User: What surface does this antibody Fv cover on its target, a DUF1507 family protein from Bacillaceae?

Target: MEEANVGIKARALNLLRNEANKIEYLLIVQKEKMEVPTRPMYEEILNTHIFGLSKTIDFVIRLKLVSESEGKEILLELERKLYKHINVS

Starting Fv: VH: QVQLVESGGGSVQPGRSLRLSCEASGFTFSNSSMHWVRQPPGKGLEWVSSIGPFLDITAYADSVKGRFTISRDNARNSLYLQMNSLRLEDTAFYYCAKIRSPYQFLSMDLDYWGQGTLVTVSS VL: QSVLTQPPSASGTPGQRVTISCSGSSSNSDDLLVYWYQQLPGTAPKLLIYRNHNRPSGVPDRFSGSRSGTSASLAISGLRSEDEADYYCAAADLDSDLTAVFGTGTKVTVL

Folding the sequences together gives this model.
Amino acid sequence: MEEANVGIKARALNLLRNEANKIEYLLIVQKEKMEVPTRPMYEEILNTHIFGLSKTIDFVIRLKLVSESEGKEILLELERKLYKHINVS
Amino acid sequence: QVQLVESGGGSVQPGRSLRLSCEASGFTFSNSSMHWVRQPPGKGLEWVSSIGPFLDITAYADSVKGRFTISRDNARNSLYLQMNSLRLEDTAFYYCAKIRSPYQFLSMDLDYWGQGTLVTVSS
Amino acid sequence: QSVLTQPPSASGTPGQRVTISCSGSSSNSDDLLVYWYQQLPGTAPKLLIYRNHNRPSGVPDRFSGSRSGTSASLAISGLRSEDEADYYCAAADLDSDLTAVFGTGTKVTVL
């Protein structure tokens, strides 16, 4: 039972990290394509996707597939990556 | 119009507890990250604690870890700071402040501040 | 955790340029985003500079920020009497420490 949960946990974490990576990529592509990016549209797109990810993480935590700390770390890892993209410009 | 109004300050003896509140209006509180920042009278600013909108991620200054607890009630648009085991050095004005971007948990981009509430810890 | 050190005071006459330094002890300078706050007497702080050099709407262009390595600087050109206030730098660390810090503060006096 716990061994099966370890395999499912690893798969759940990989899927969540892949979703976070898609959000980062979307932001990079949007930022590069905009000649004069409007701040409200840029932030609105980002907020929509981060809200979606946070809801998916909450669902996976409530199913007990990952711990609260593992779910929180996925959001913090994404925020660290986004922070570096802001800083580079 | 964004407004942040702190309350719950007062005078207490060392070792006692207080609970601060910050009532928010004029923005979507449930999507926002918030800070508590304090300033002893006549002295500088000190970050105390932060709380995010997602998964209730929190952070604390070392000086308050284990004694202070940040929390929020999105239904009431309210931010709280439970302060236990108060010390003389906790005497300060306590501000709540809003982080501009909801995706930044610990950003120092604070676009709105309250007027502060005074906490005095004295014998 | 890092302390952001500022000079305790700075002064100038009207029209002069005043600079305020902000120095950290952190070795991770490439990731540092510095914010600057003005606090007029008896009021809450006001954001002057975000992400090292950007000005929010309504902040005059005579306020400018810069960063080099572990140091940041706020410059006030064309100093005016209403600039007499306390100024604070601020930064956050999202890595393993999850901490935020304000600088020690600089009182600017207009002579």

Advisor: It covers a helical surface where leucines, isoleucines and aromatic rings lie among polar and charged side chains. All structures and outcomes here are computed by a prediction model rather than measured in an assay. Residues are numbered sequentially along each chain.

User: What does heavy-chain L106K do in CDR-H3?

Advisor: It is predicted to be deleterious. The leucine only grazes target E79, so a lysine might seem a natural partner for that acid. However, this candidate cannot be placed reliably on the target, leaving no contacts to explain the result.

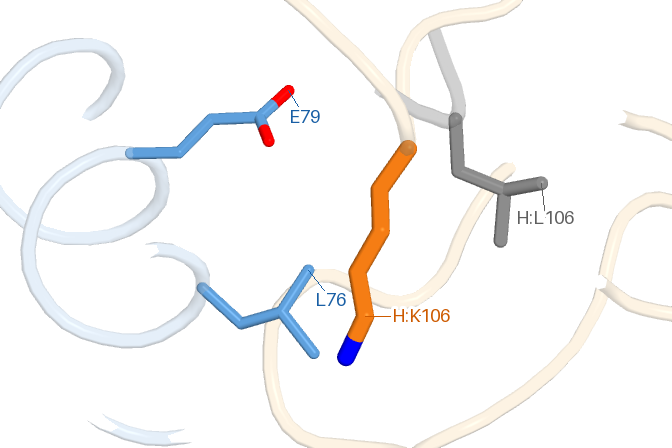
Heavy-chain L106K near target L76 and E79, with the old side chain gray, the new one orange and target residues blue. Each close-up shows one of several predicted models, with close polar atoms joined by dashes; the description keeps to bonds found in a majority of the models.

User: What about heavy-chain N31H+F54Y?

Advisor: The pair is predicted to be beneficial and becomes the parent sequence. In CDR-H1, position 31 goes from brushing target F51 to hydrogen bonding with target N47. In CDR-H2, tyrosine keeps phenylalanine's packing against target I50, F51 and S54 and also bonds to N47. Heavy-chain Y103 gains contact with target E43. Adding polar partners while preserving the ring plausibly helps, though neither substitution can be credited alone.

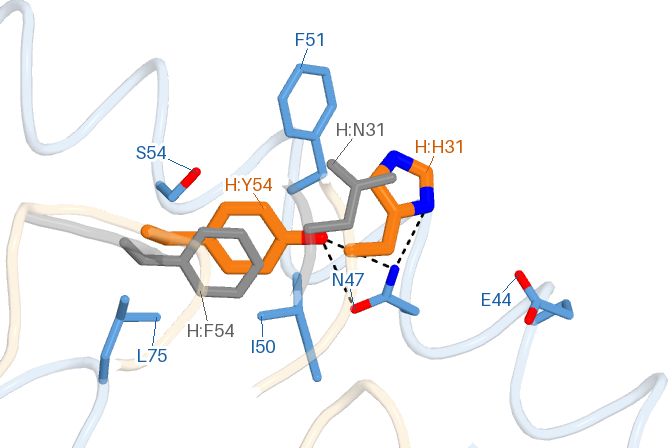
Heavy-chain N31H+F54Y with target N47, I50, F51 and S54.

User: And heavy-chain Y103G+Q104S, in CDR-H3?

Advisor: This candidate is predicted to be deleterious. Tyrosine lies against target E43, L46, I50, L82 and I86, whereas glycine hardly reaches the surface; position 104 makes little contact either way. Light-chain R51 gains a salt bridge to target E43, but such gains apparently fail to offset the losses.

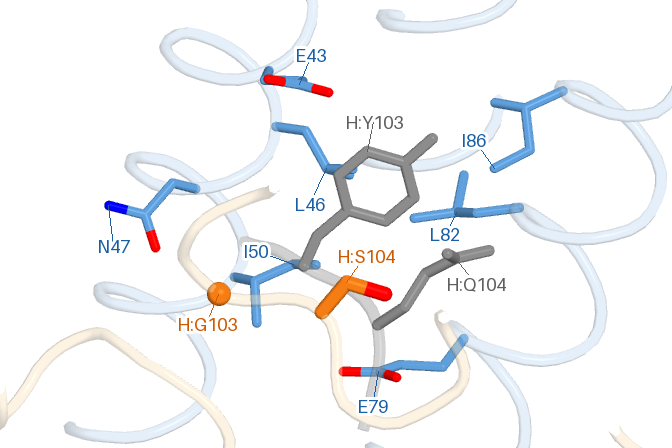
Heavy-chain Y103G+Q104S with target E43, L46, I50, E79, L82 and I86.

User: How does heavy-chain L106G + light-chain D95S fare?

Advisor: The prediction is strongly deleterious. Position 106 has no stable contact before or after, and position 95 in CDR-L3 loses only a faint touch on target R80. Heavy-chain P102 stops packing against target N47. Glycine may loosen CDR-H3, but the contacts hardly explain so large a drop.

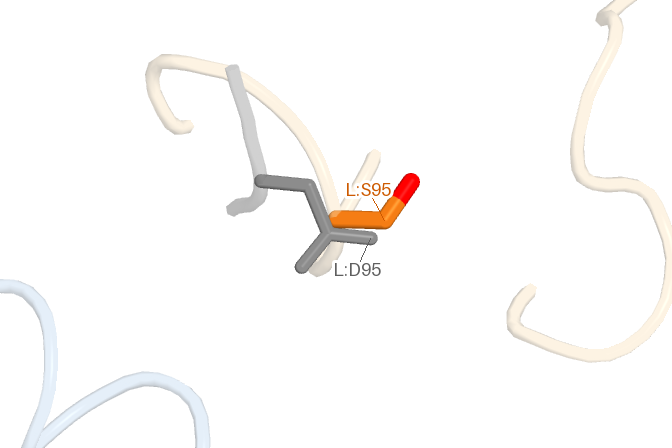
Light-chain D95S, with the old binder laid onto the new pose.

User: Suppose the candidate is heavy-chain L106H + light-chain D31K?

Advisor: That is predicted to be deleterious. The histidine gains a backbone hydrogen bond with target E79, while position 31 in CDR-L1 exchanges its hydrogen bond to target N87 for a backbone one. Placing lysine near target K84 could be unfavorable, but the two substitutions' effects cannot be separated.

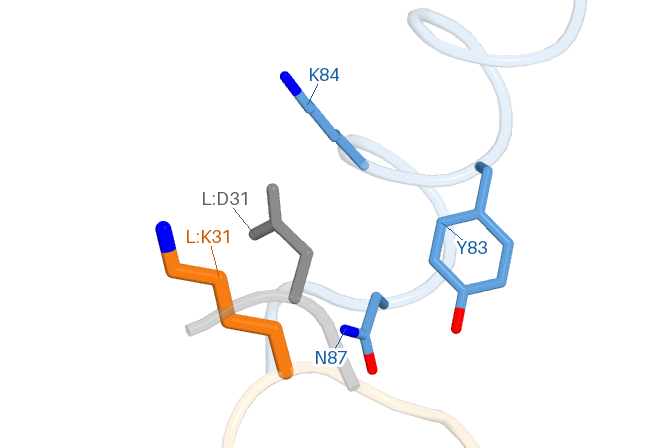
Light-chain D31K beside target Y83, K84 and N87.

User: What happens with heavy-chain Q104R?

Advisor: A deleterious effect is predicted. Where glutamine only skims the surface, arginine forms a salt bridge with target E79 and rests against target N47 and L82. Meanwhile, heavy-chain Y54 loses its bond to target N47 and its packing on target I50. The new charge pair may come at the expense of better contacts.

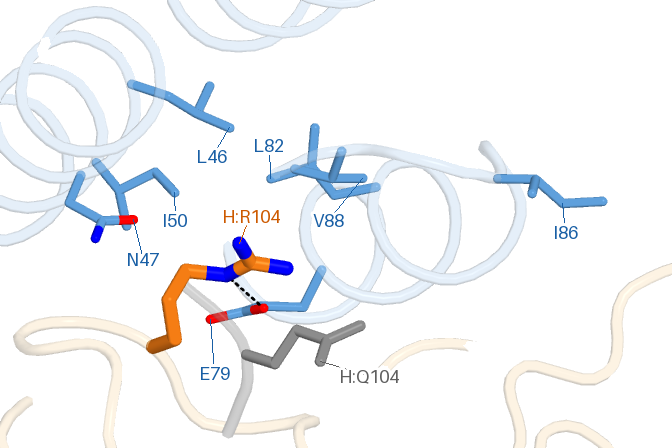
Heavy-chain Q104R among target N47, I50, E79 and L82.

User: And heavy-chain Y103R?

Advisor: It is predicted to be deleterious. Arginine trades tyrosine's broad, mostly hydrophobic contacts for packing against target N47 alone, and heavy-chain Y54 loses its bond to that residue. A charged group probably substitutes poorly for the ring here.

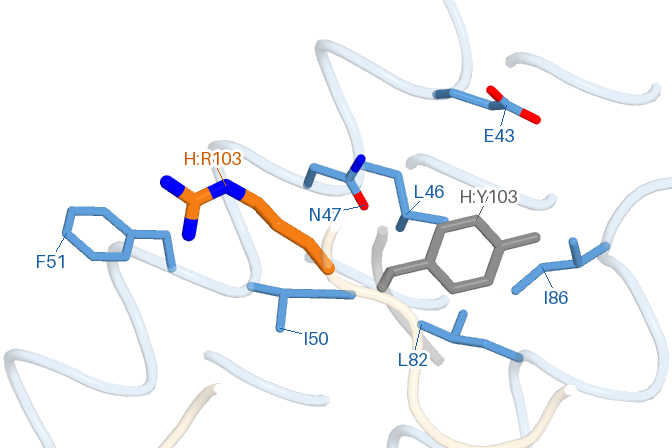
Heavy-chain Y103R with target L46, N47, I50, L82 and I86.

User: What comes of heavy-chain I57K+L106P?

Advisor: Together they are predicted to be strongly deleterious, and no reliable binding arrangement emerges. In the parent sequence, the CDR-H2 isoleucine sits against target K72, L75 and L76, while heavy-chain L106 has no lasting contact. Lysine could repel target K72 and proline could distort CDR-H3; either might be responsible.

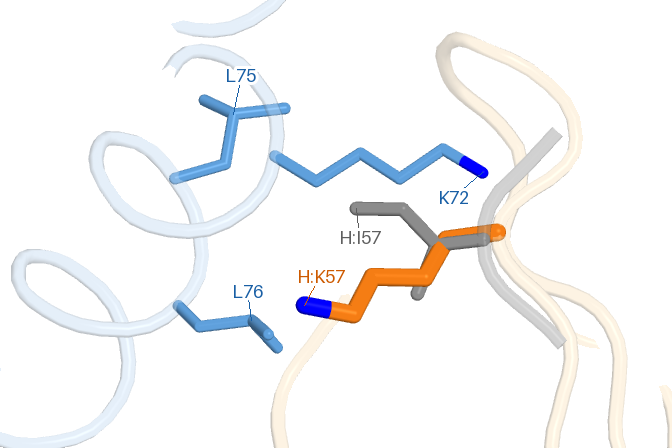
Heavy-chain I57K laid onto the earlier design's pose, beside target K72, L75 and L76.

User: How about heavy-chain Y103N?

Advisor: Asparagine is predicted to be deleterious. It only brushes target N47, I50 and E79, giving up tyrosine's packing, and the bond between heavy-chain Y54 and target N47 disappears again. Both losses may contribute.

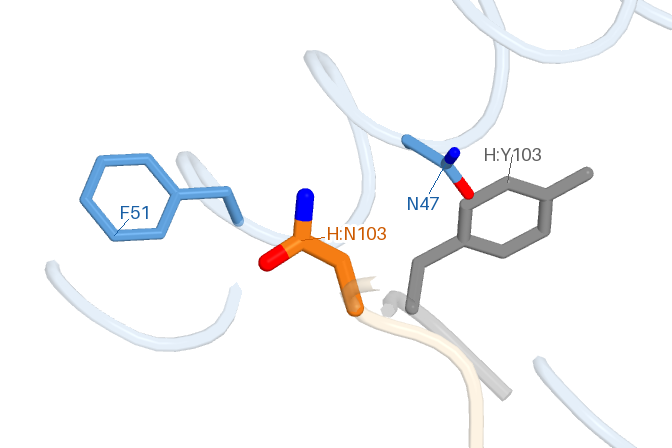
Heavy-chain Y103N near target N47 and F51, with the old binder laid onto the new pose.

User: What does heavy-chain I99A+Y103G do?

Advisor: This candidate is predicted to be beneficial and is the new parent sequence. Glycine gives up the ring's packing but makes a backbone hydrogen bond to target N47, and heavy-chain R100 gains a salt bridge with target E43. Position 99 has no stable target contact in either form. Since Y103G also appears in a deleterious pair, its effect seems to depend on its neighbors, perhaps through the shape of CDR-H3.

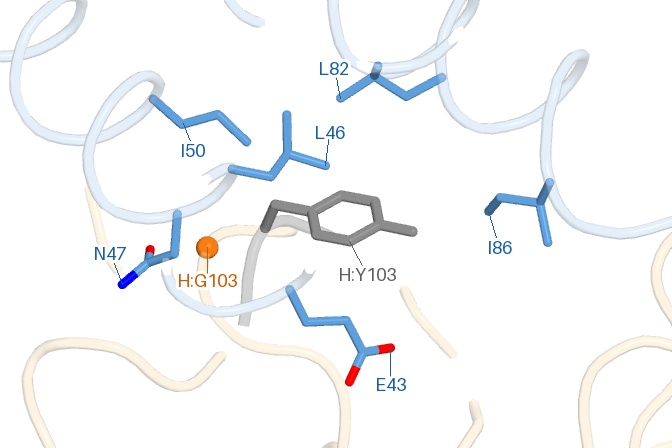
Heavy-chain Y103G with target E43, L46, N47, I50, L82 and I86.

User: And heavy-chain Y54H?

Advisor: It is predicted to be strongly deleterious. Histidine still meets target F51 and S54 but loses target I50 and the hydrogen bond to target N47. Backbone bonds from heavy-chain G103 and L106 also vanish, although heavy-chain P102 gains one. The smaller ring probably cannot span this patch as tyrosine does.

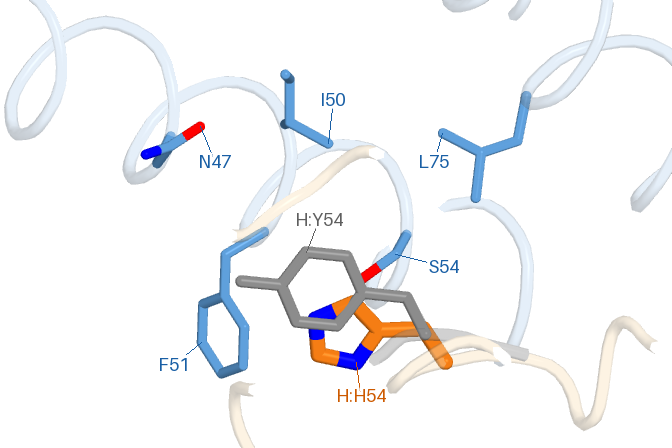
Heavy-chain Y54H beside target N47, I50, F51 and S54.

User: What about heavy-chain L55V+I57R, in CDR-H2?

Advisor: A strongly deleterious effect is predicted, with no dependable placement on the target. The original leucine contacts target I57, D58, K72 and L75, and the heavy-chain isoleucine contacts target K72, L75 and L76. Shortening one and charging the other plausibly disrupts this nonpolar packing, though their separate costs are unknown.

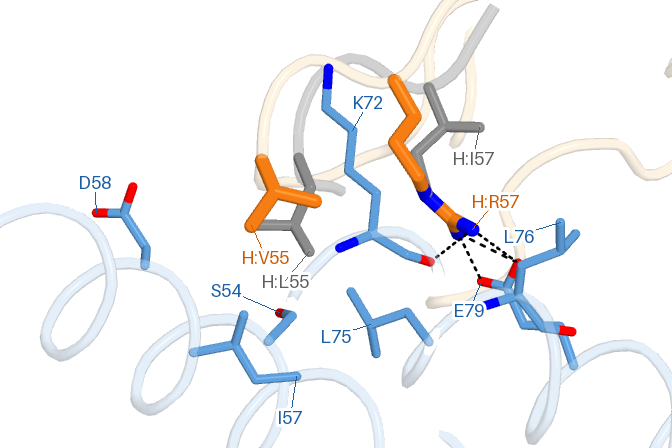
Heavy-chain L55V+I57R with target I57, D58, K72, L75 and L76.

User: How does light-chain N54H fare?

Advisor: It is predicted to be neutral, so the parent sequence stays. This CDR-L2 asparagine just grazes target N87, and histidine makes no lasting contact, as fits a position at the rim.

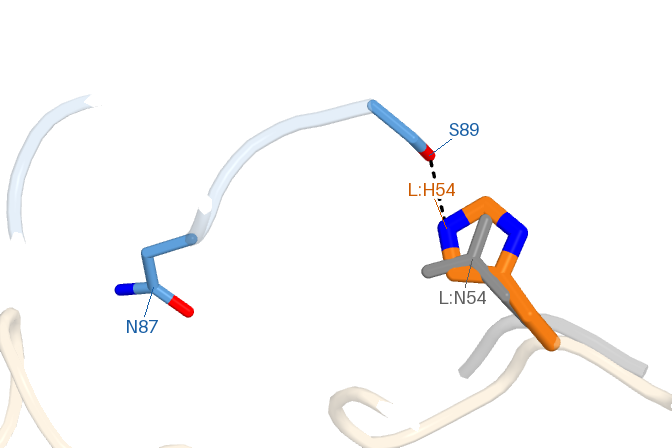
Light-chain N54H near target N87 and S89.

User: And light-chain A92R, in CDR-L3?

Advisor: The substitution is predicted to be beneficial and joins the parent sequence. Alanine lightly touches target Y83, while arginine has no stable target contact. The gain appears at heavy-chain L106, which now nestles against target L76, E79 and Y83. Arginine may therefore act indirectly, by positioning CDR-H3.

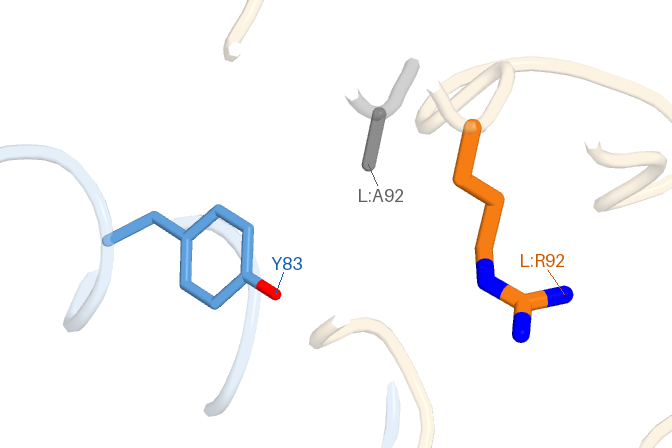
Light-chain A92R near target Y83.

User: What happens with heavy-chain M108K + light-chain L32D?

Advisor: The pair is predicted to be deleterious. Position 108 in CDR-H3 stays off the target, and position 32 in CDR-L1 begins to brush target Y83 and N87. The light chain gains other contacts, including a salt bridge from its D97 to target R80. However, heavy-chain F105 and L106 lose target L76, and L106 also loses target Y83, which may matter more.

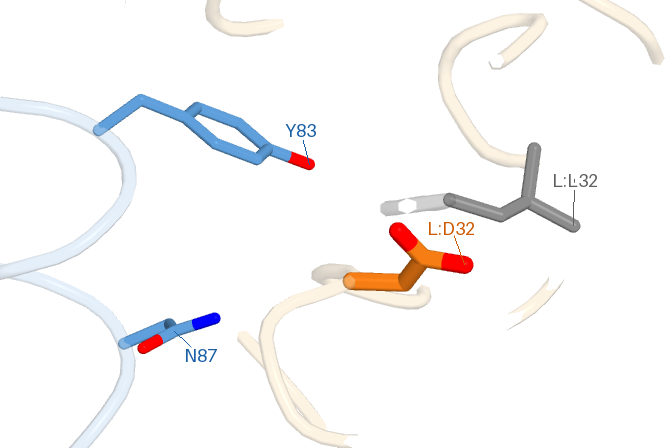
Light-chain L32D beside target Y83 and N87.

User: And heavy-chain M108K alone?

Advisor: It too is predicted to be deleterious, so the penalty does not require light-chain L32D. Neither methionine nor lysine holds a target contact. The bridge to target R80 appears again, but heavy-chain R100, P102 and Q104 lose contacts with target E43, N47 and E79, respectively. That suggests the charge disturbs the loop.

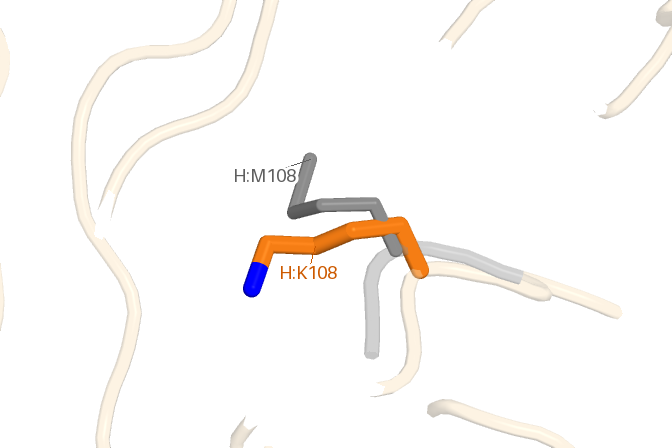
Close-up of heavy-chain M108K.

User: Which design is best overall?

Advisor: The one carrying heavy-chain N31H+F54Y+I99A+Y103G and light-chain A92R. Its predicted interface is far better than the starting one and is modelled with confidence.

Final Fv: VH: QVQLVESGGGSVQPGRSLRLSCEASGFTFSHSSMHWVRQPPGKGLEWVSSIGPYLDITAYADSVKGRFTISRDNARNSLYLQMNSLRLEDTAFYYCAKARSPGQFLSMDLDYWGQGTLVTVSS VL: QSVLTQPPSASGTPGQRVTISCSGSSSNSDDLLVYWYQQLPGTAPKLLIYRNHNRPSGVPDRFSGSRSGTSASLAISGLRSEDEADYYCAARDLDSDLTAVFGTGTKVTVL

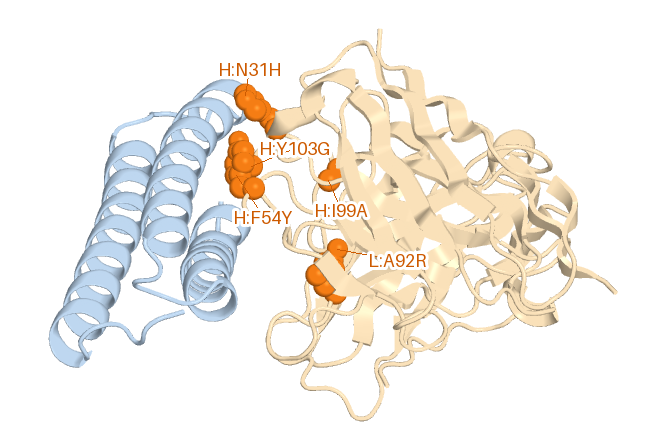
The final complex, with the target pale blue, the binder pale orange and side chains that differ from the start as orange spheres.

User: What does this target want from a binder?

Advisor: The predictions favor hydrogen-bond partners for target N47, supplied by heavy-chain H31 and Y54, with the tyrosine ring also covering target I50, F51 and S54. They favor aliphatic side chains at heavy-chain 55 and 57, against target K72, L75 and L76.

In CDR-H3, heavy-chain R100 pairs with target E43, while hydrophobic heavy-chain F105 and L106 cover the stretch from target L76 to Y83, joined by light-chain L33, L94 and L98. Small residues at heavy-chain 99 and 103 together, and arginine at light-chain 92, appear to support that arrangement.

The predictions disfavor histidine at heavy-chain 54, arginine or asparagine alone at heavy-chain 103, and added positive charge at heavy-chain 104, 106 or 108. Even a new salt bridge is expected to be a poor trade when it displaces existing packing and hydrogen bonds.